Student: The target is the plasmid mobilization relaxosome protein MobC, from Bacteroidales.

Target sequence: MKANKRDRIVKVRLTNLEYEELTKASKSSKCMSDYFRQRVFRKGVGLIDPKEFIRSMDEICLEMKRIGNNINQLARYVNIHKEEVNQEVLNEVEKKMAEYVIMQDKLNVTWRKLMSIK

Starting nanobody: QVQLVESGGGLVQPGGSLRLSCVASGFTVSDSQMNWFRQAPGKEREFVAGVFGEGGFTYYADSVKGRFTVSRDDAKNTVYLQMNSLKPEDTGVYYCKRQEFFPDDDLWGQGTQVTVSS

Predicted complex (target, then binder):
Amino acid sequence: MKANKRDRIVKVRLTNLEYEELTKASKSSKCMSDYFRQRVFRKGVGLIDPKEFIRSMDEICLEMKRIGNNINQLARYVNIHKEEVNQEVLNEVEKKMAEYVIMQDKLNVTWRKLMSIK
Amino acid sequence: QVQLVESGGGLVQPGGSLRLSCVASGFTVSDSQMNWFRQAPGKEREFVAGVFGEGGFTYYADSVKGRFTVSRDDAKNTVYLQMNSLKPEDTGVYYCKRQEFFPDDDLWGQGTQVTVSS
């Protein structure tokens, strides 16, 4: 196991606006240097290629559209055949639809946060 | 212009009832997935109820099932949320949404305040 000494320095020029934003963002951290290390080297929160991320999100949204189309066809079938469909099945479909909407909303929130860079 | 306008919110005592309306312009509600969301002070926005598909298939969050009823009047291009047996926990801003599969295409109304207090 290697212990690495922190003996390298990087200098970055900031605009006044950038400095104010950094100061605000790092308030809850021990210091600005600690904030930078948490944001840059935090495992599981790595640098994301914006083009690749957008493409991946578009693919996920397309698959969600395909699922939604299948759910719409199922909902239409259930509505046409209400008297033939078991109530337990109807309840399960309703539950799954609610879960699907919650998932759609989570994706939307995540997408908007990441696209706020632009 | 495509838009959603909510109305019908207000102040009501616990156990009371309110009926919210969501009037759509520029598109047909029966062709869309129409959802109600709410946001209580200091909390994240949450799904409440929705209606989907040509036949008007409805679905509900567990917290409101049995107390709230979503409905649709296609002639008025309007979605309703009938809220019965209201609790203080139901307090919040209620939003009507046309749910889309791509996050950038979501359409939200302005919201209507519902306050349940003794």

All structures and changes in binding here are predictions, not measurements.

How does the first candidate, Y59R/D106N, fare, numbering each chain sequentially?

Tutor: It scores below the starting design, which remains the parent sequence. Binder Y59 lies against target E94, M97 and V101, and binder D106 hydrogen-bonds to target N108. Arginine may suit that partly hydrophobic patch poorly, but the candidate cannot be placed reliably, and neither substitution can be blamed alone.

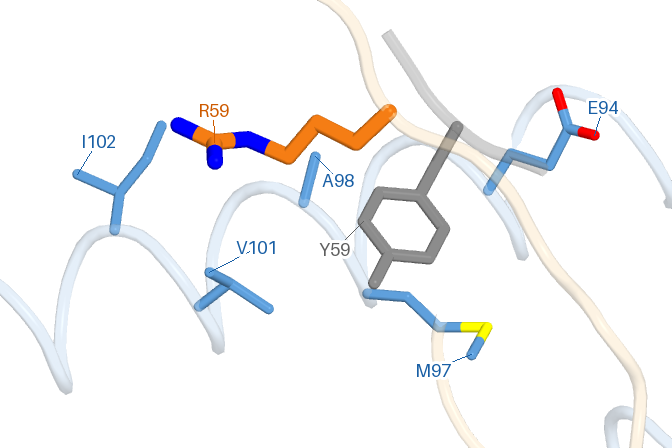
Y59R is shown with the old side chain in gray, the new one in orange, and target residues including E94, M97 and V101 in blue. Only one of the repeated predictions is pictured each time, with dashes for its possible hydrogen bonds; some don't hold up in repeat predictions, and the text doesn't count them.

Student: What about G55W/G56Q?

Tutor: The predicted effect is neutral, so neither is kept. The backbone of binder G55 hydrogen-bonds to target N79, whereas tryptophan rests against target R76 and N79, perhaps an even trade. Binder position 56 goes from grazing N79 to having no stable contact.

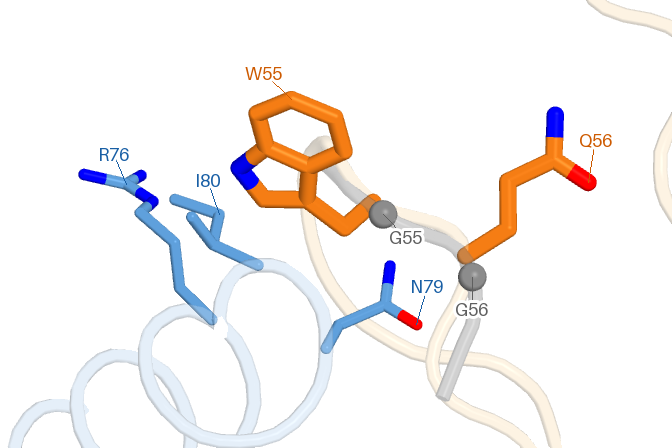
G55W/G56Q appears beside target R76, N79 and I80.

Student: And F101W?

Tutor: It scores level with the parent sequence and is set aside. Tryptophan keeps the phenylalanine's contacts with target M64, K65, G68 and Y100 and adds Q104, to which binder Q33 also gains a hydrogen bond. The extra contacts bring no evident benefit.

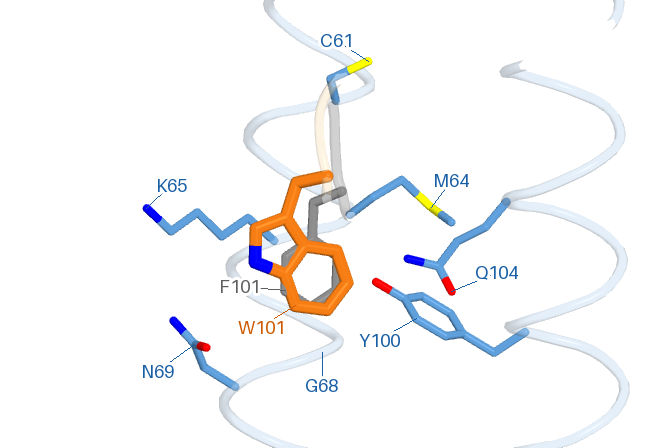
F101W is shown with target M64, K65, Y100 and Q104.

Student: What does F57Y/F102S do?

Tutor: It underperforms in silico and is dropped. In the parent sequence, F57 sits against target A75, N79, V93 and E94, and F102 against target C61. Both substitutions make a hydrophobic side chain more polar, which could be costly, but there is no dependable model of the new complex.

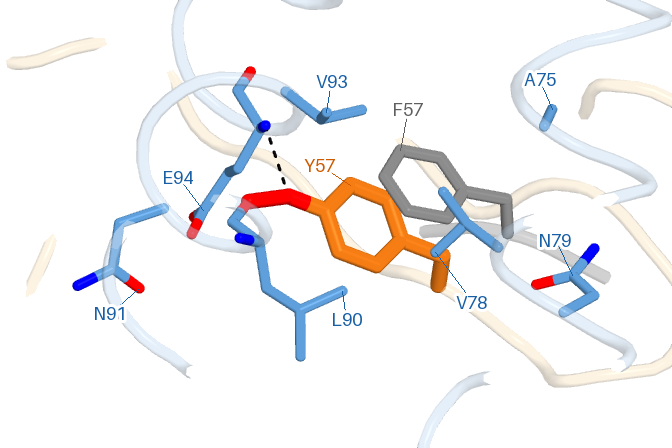
F57Y is shown among target A75, N79, V93 and E94.

Student: How does F101Y compare?

Tutor: It comes out about even, so the parent sequence stands. Tyrosine retains target M64 and K65 but loses G68 and Y100, while binder Q33 gains the hydrogen bond to target Q104. The exact ring at this position seems to matter little.

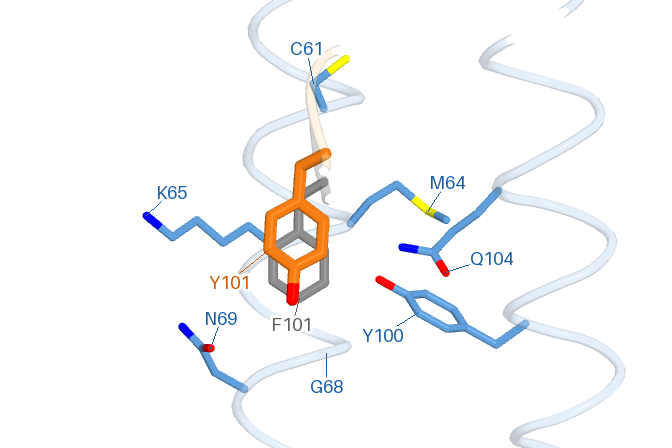
F101Y appears near target M64, K65, G68 and Y100.

Student: What happens with F102N?

Tutor: The prediction hardly moves, and it is not retained. Asparagine gives up the contact with target C61, so that contact looks dispensable here. This casts suspicion on F57Y in the earlier pair, although serine and asparagine need not behave alike.

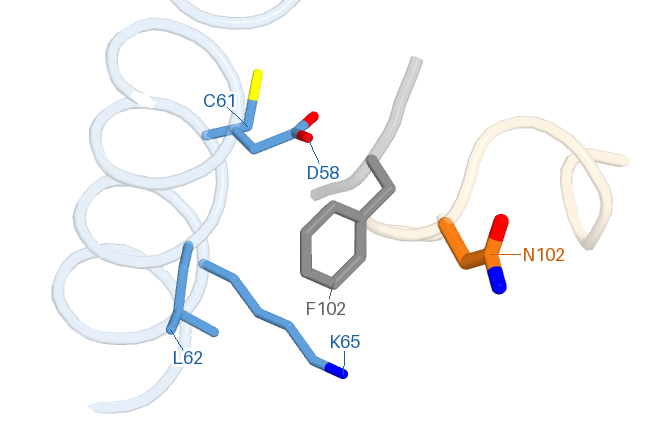
F102N is shown near target D58, C61, L62 and K65.

Student: And D106H?

Tutor: It ties with the parent sequence, which stays. Histidine leans on target N108 where aspartate makes a hydrogen bond, and binder Q33 again bonds to target Q104. This tolerance points toward Y59R as the first candidate's problem, without proving it.

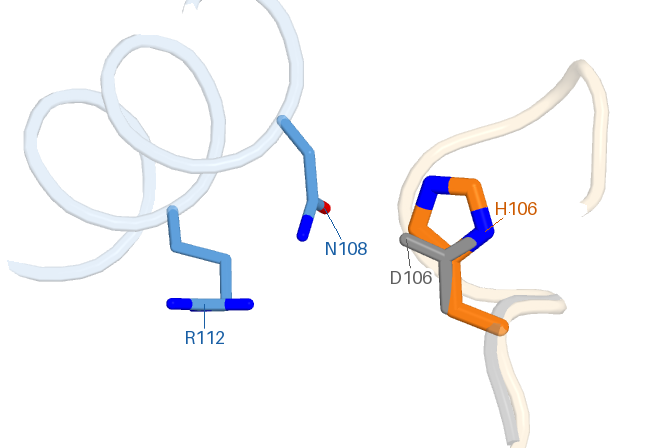
D106H appears beside target N108 and R112.

Student: How does F52W/F102P do?

Tutor: There is no appreciable predicted change, so neither is adopted. Binder F52 touches target N72 and M97, and tryptophan extends this to G68 and Y100, while binder P102 only brushes target C61. Both substitutions may be harmless, or their effects may cancel.

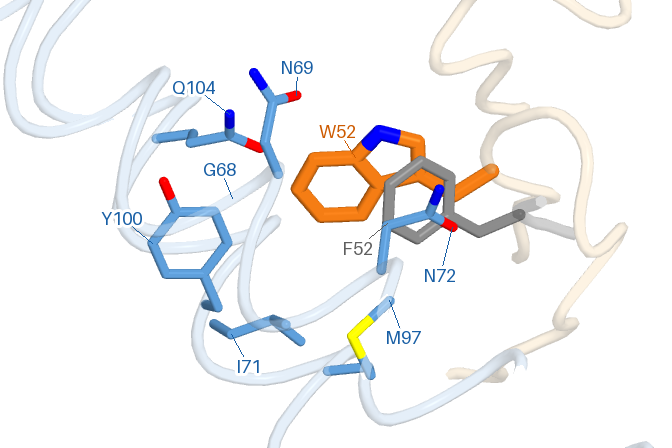
F52W is shown with target G68, N72, M97 and Y100.

Student: What about D105P in the binder?

Tutor: The predicted effect is positive, and this becomes the parent sequence. Neither side chain has a lasting contact with the target, so direct contacts do not explain the gain. Proline restricts the backbone and removes a negative charge, either of which might favor a useful shape of the CDR3 loop. Elsewhere, binder F102 now reaches target W111, although binder D106 comes close to the similarly charged target D105.

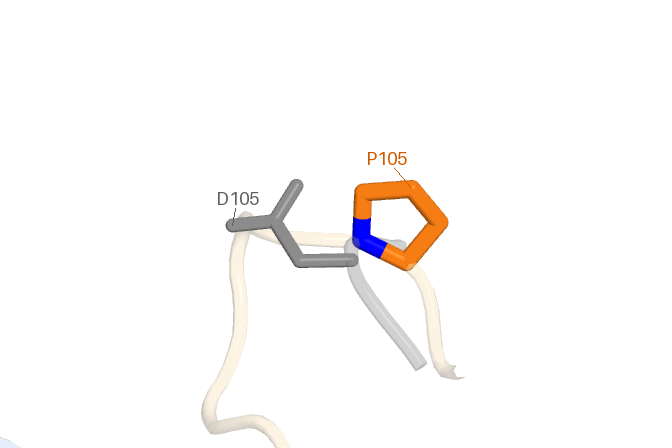
D105P is shown with the old binder laid onto the new pose and no target residue near enough to draw.

Student: How does Y59K/F101Y fare on that background?

Tutor: It scores far below the parent sequence and is discarded. Beforehand, binder Y59 touches target M97, and binder F101 touches target K65 and Q104; afterward, no reliable pose emerges. F101Y alone is neutral in the starting design, so the likelier cause is lysine, which swaps a ring for a charge beside hydrophobic M97.

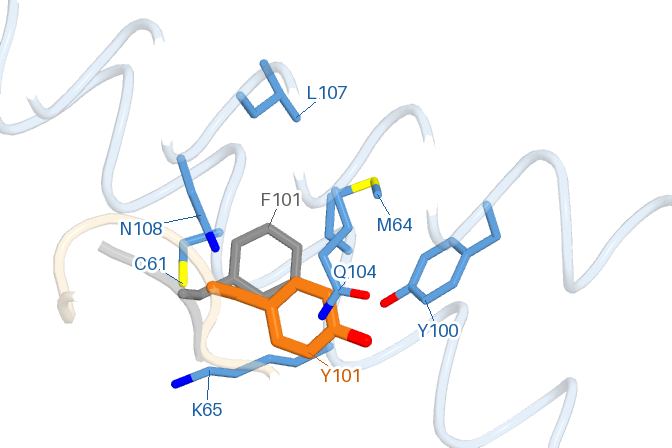
F101Y is laid onto the earlier design's pose, near target M64, K65 and Q104.

Student: And N35L/F57D?

Tutor: The predicted effect is strongly negative, so the parent sequence is unchanged. Its N35 only grazes target V101, while its F57 nestles against target A75, V93 and E94. Aspartate would remove that hydrophobic contact and put a negative charge near E94. That is plausible, but the candidate has no trustworthy pose, and N35L may contribute.

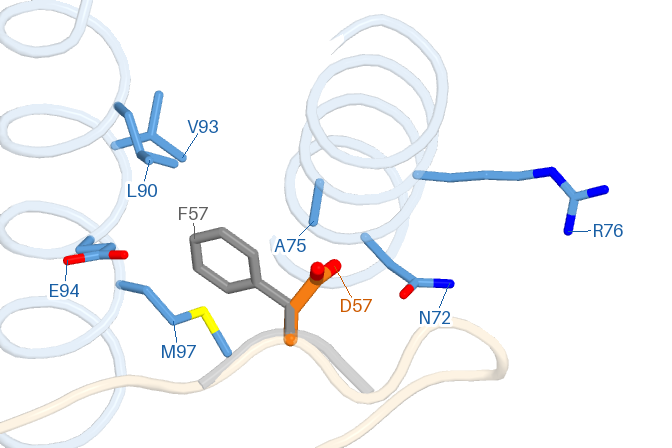
F57D is laid onto the earlier design's pose, among target A75, V93 and E94.

Student: What comes of F57W/K97R?

Tutor: It underperforms in silico and is not kept. Tryptophan holds target A75, V93 and E94 and adds V78 and M97, while arginine preserves the lysine's salt bridge to target D105. Binder F101 also shifts from target K65 toward L107 and N108. These contacts do not explain the decline, though the larger side chains might disturb the fit.

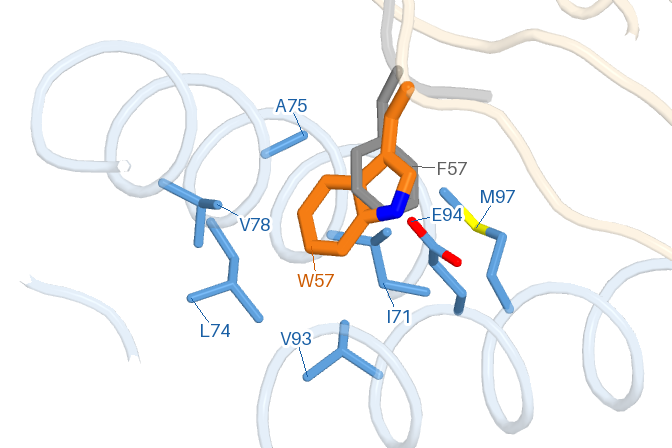
F57W appears with target A75, V78, V93, E94 and M97.

Student: What is the result of F101P/D106E?

Tutor: It outperforms the parent sequence in silico, and both substitutions carry forward. Binder F101 rests on target K65 and Q104, whereas proline merely skims Q104, which binder F102 now contacts. Binder E106, like the aspartate, hydrogen-bonds to target N108 and sits near target D105, and binder K97 loses its salt bridge. The contacts offer no clear reason for the gain. Proline may help shape the loop, but neither substitution is tested alone.

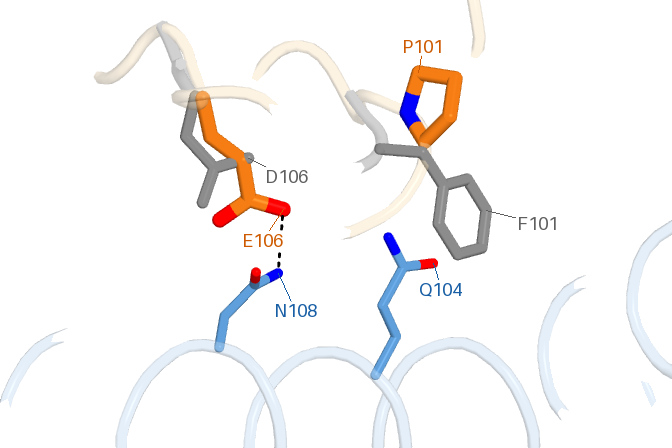
F101P/D106E is shown by target Q104 and N108, with the old binder laid onto the new pose.

Student: How about F102P/P103I?

Tutor: It scores above the parent sequence and replaces it. Binder F102 by now touches target M57, C61, Q104, L107, N108 and W111; proline there meets C61, M64, K65 and Q104. At binder position 103, isoleucine keeps the contacts with target C61 and W111 and the backbone hydrogen bond to R112, and adds L107 and a backbone hydrogen bond to N108.

A branched hydrophobic side chain suits that patch, and isoleucine has the backbone NH that proline lacks. This may outweigh the lost hydrogen bond between binder Q99 and target Q104, though the credit belongs to the pair.

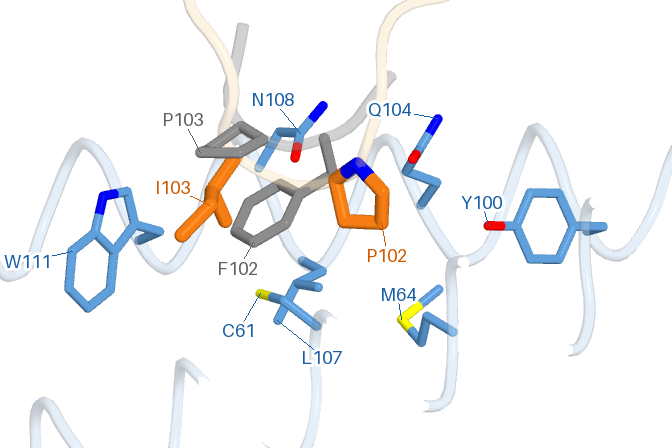
F102P/P103I is shown against target C61, M64, L107, N108 and W111.

Student: What does Y59H do?

Tutor: Its predicted effect is negative, so tyrosine stays. Histidine retains target M97 and A98 but loses E94, even as binder Q99 regains its bond to target Q104. Together with the arginine and lysine candidates, this suggests that the site prefers a large, uncharged aromatic ring.

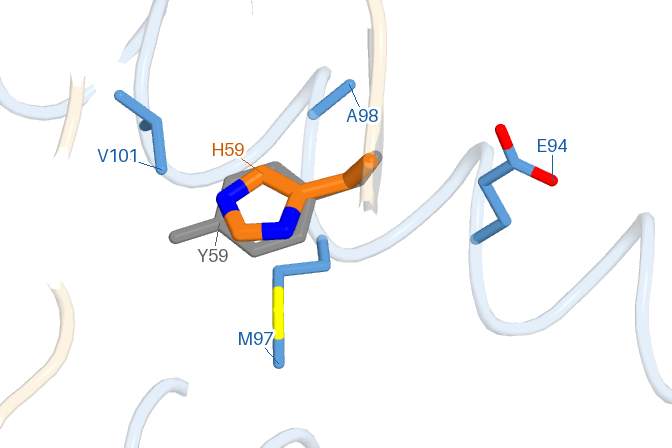
Y59H appears beside target E94, M97, A98 and V101.

Student: And F52M/P101D?

Tutor: It roughly matches the parent sequence and is not adopted. Methionine keeps the phenylalanine's contacts with target N72, A75 and M97 but loses R76, which forms a salt bridge with binder E54. Where binder P101 just brushes target Q104, aspartate makes a salt bridge with target K65. Binder F57 loses target M97 and binder Y59 loses target A98, so gains and losses may balance.

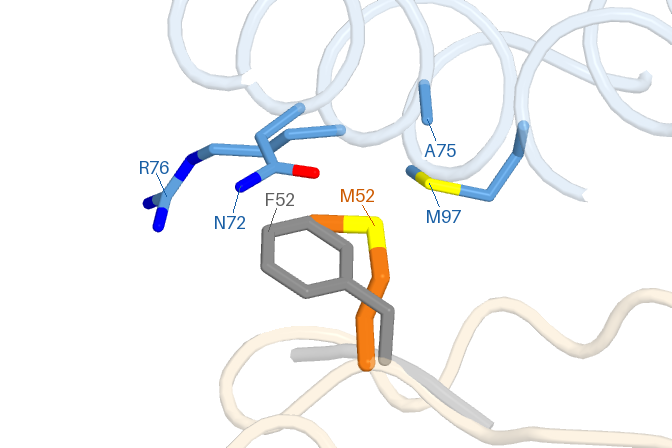
F52M is shown with target N72, A75, R76 and M97.

Student: Which design comes out best overall?

Tutor: The one carrying F101P/F102P/P103I/D105P/D106E, all in CDR3. It scores far above the starting design in silico, and its interface is predicted with moderate confidence.

Final sequence: QVQLVESGGGLVQPGGSLRLSCVASGFTVSDSQMNWFRQAPGKEREFVAGVFGEGGFTYYADSVKGRFTVSRDDAKNTVYLQMNSLKPEDTGVYYCKRQEPPIDPELWGQGTQVTVSS

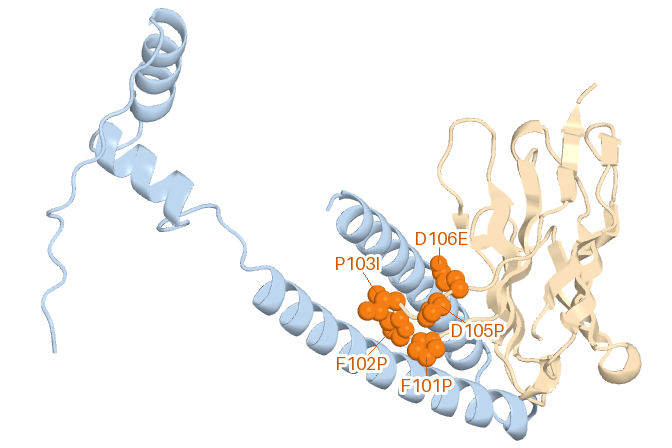
The whole final complex has the target in pale blue, the binder in pale orange, and side chains that differ from the start as orange spheres.

Student: So what does this target want from a binder?

Tutor: The predictions favor hydrophobic cover along its helices. The binder's framework residues F37 and F47 meet target V101, and in CDR2, F52, F57 and Y59 gather around target M97. Phenylalanine at 57 and tyrosine at 59 look worth preserving, while 52 appears to accept other bulky hydrophobic side chains.

In CDR3, they favor prolines at 101, 102 and 105, with isoleucine at 103 against target C61, L107 and W111. Backbone hydrogen bonds reach target Q104, N108 and R112, and glutamate at binder 106 also bonds to N108.

They argue against charged or more polar replacements at binder 57 and 59, although only Y59H is tested alone. They also give no reason to enlarge rings or chase salt bridges, since candidates that add such contacts need not score any higher.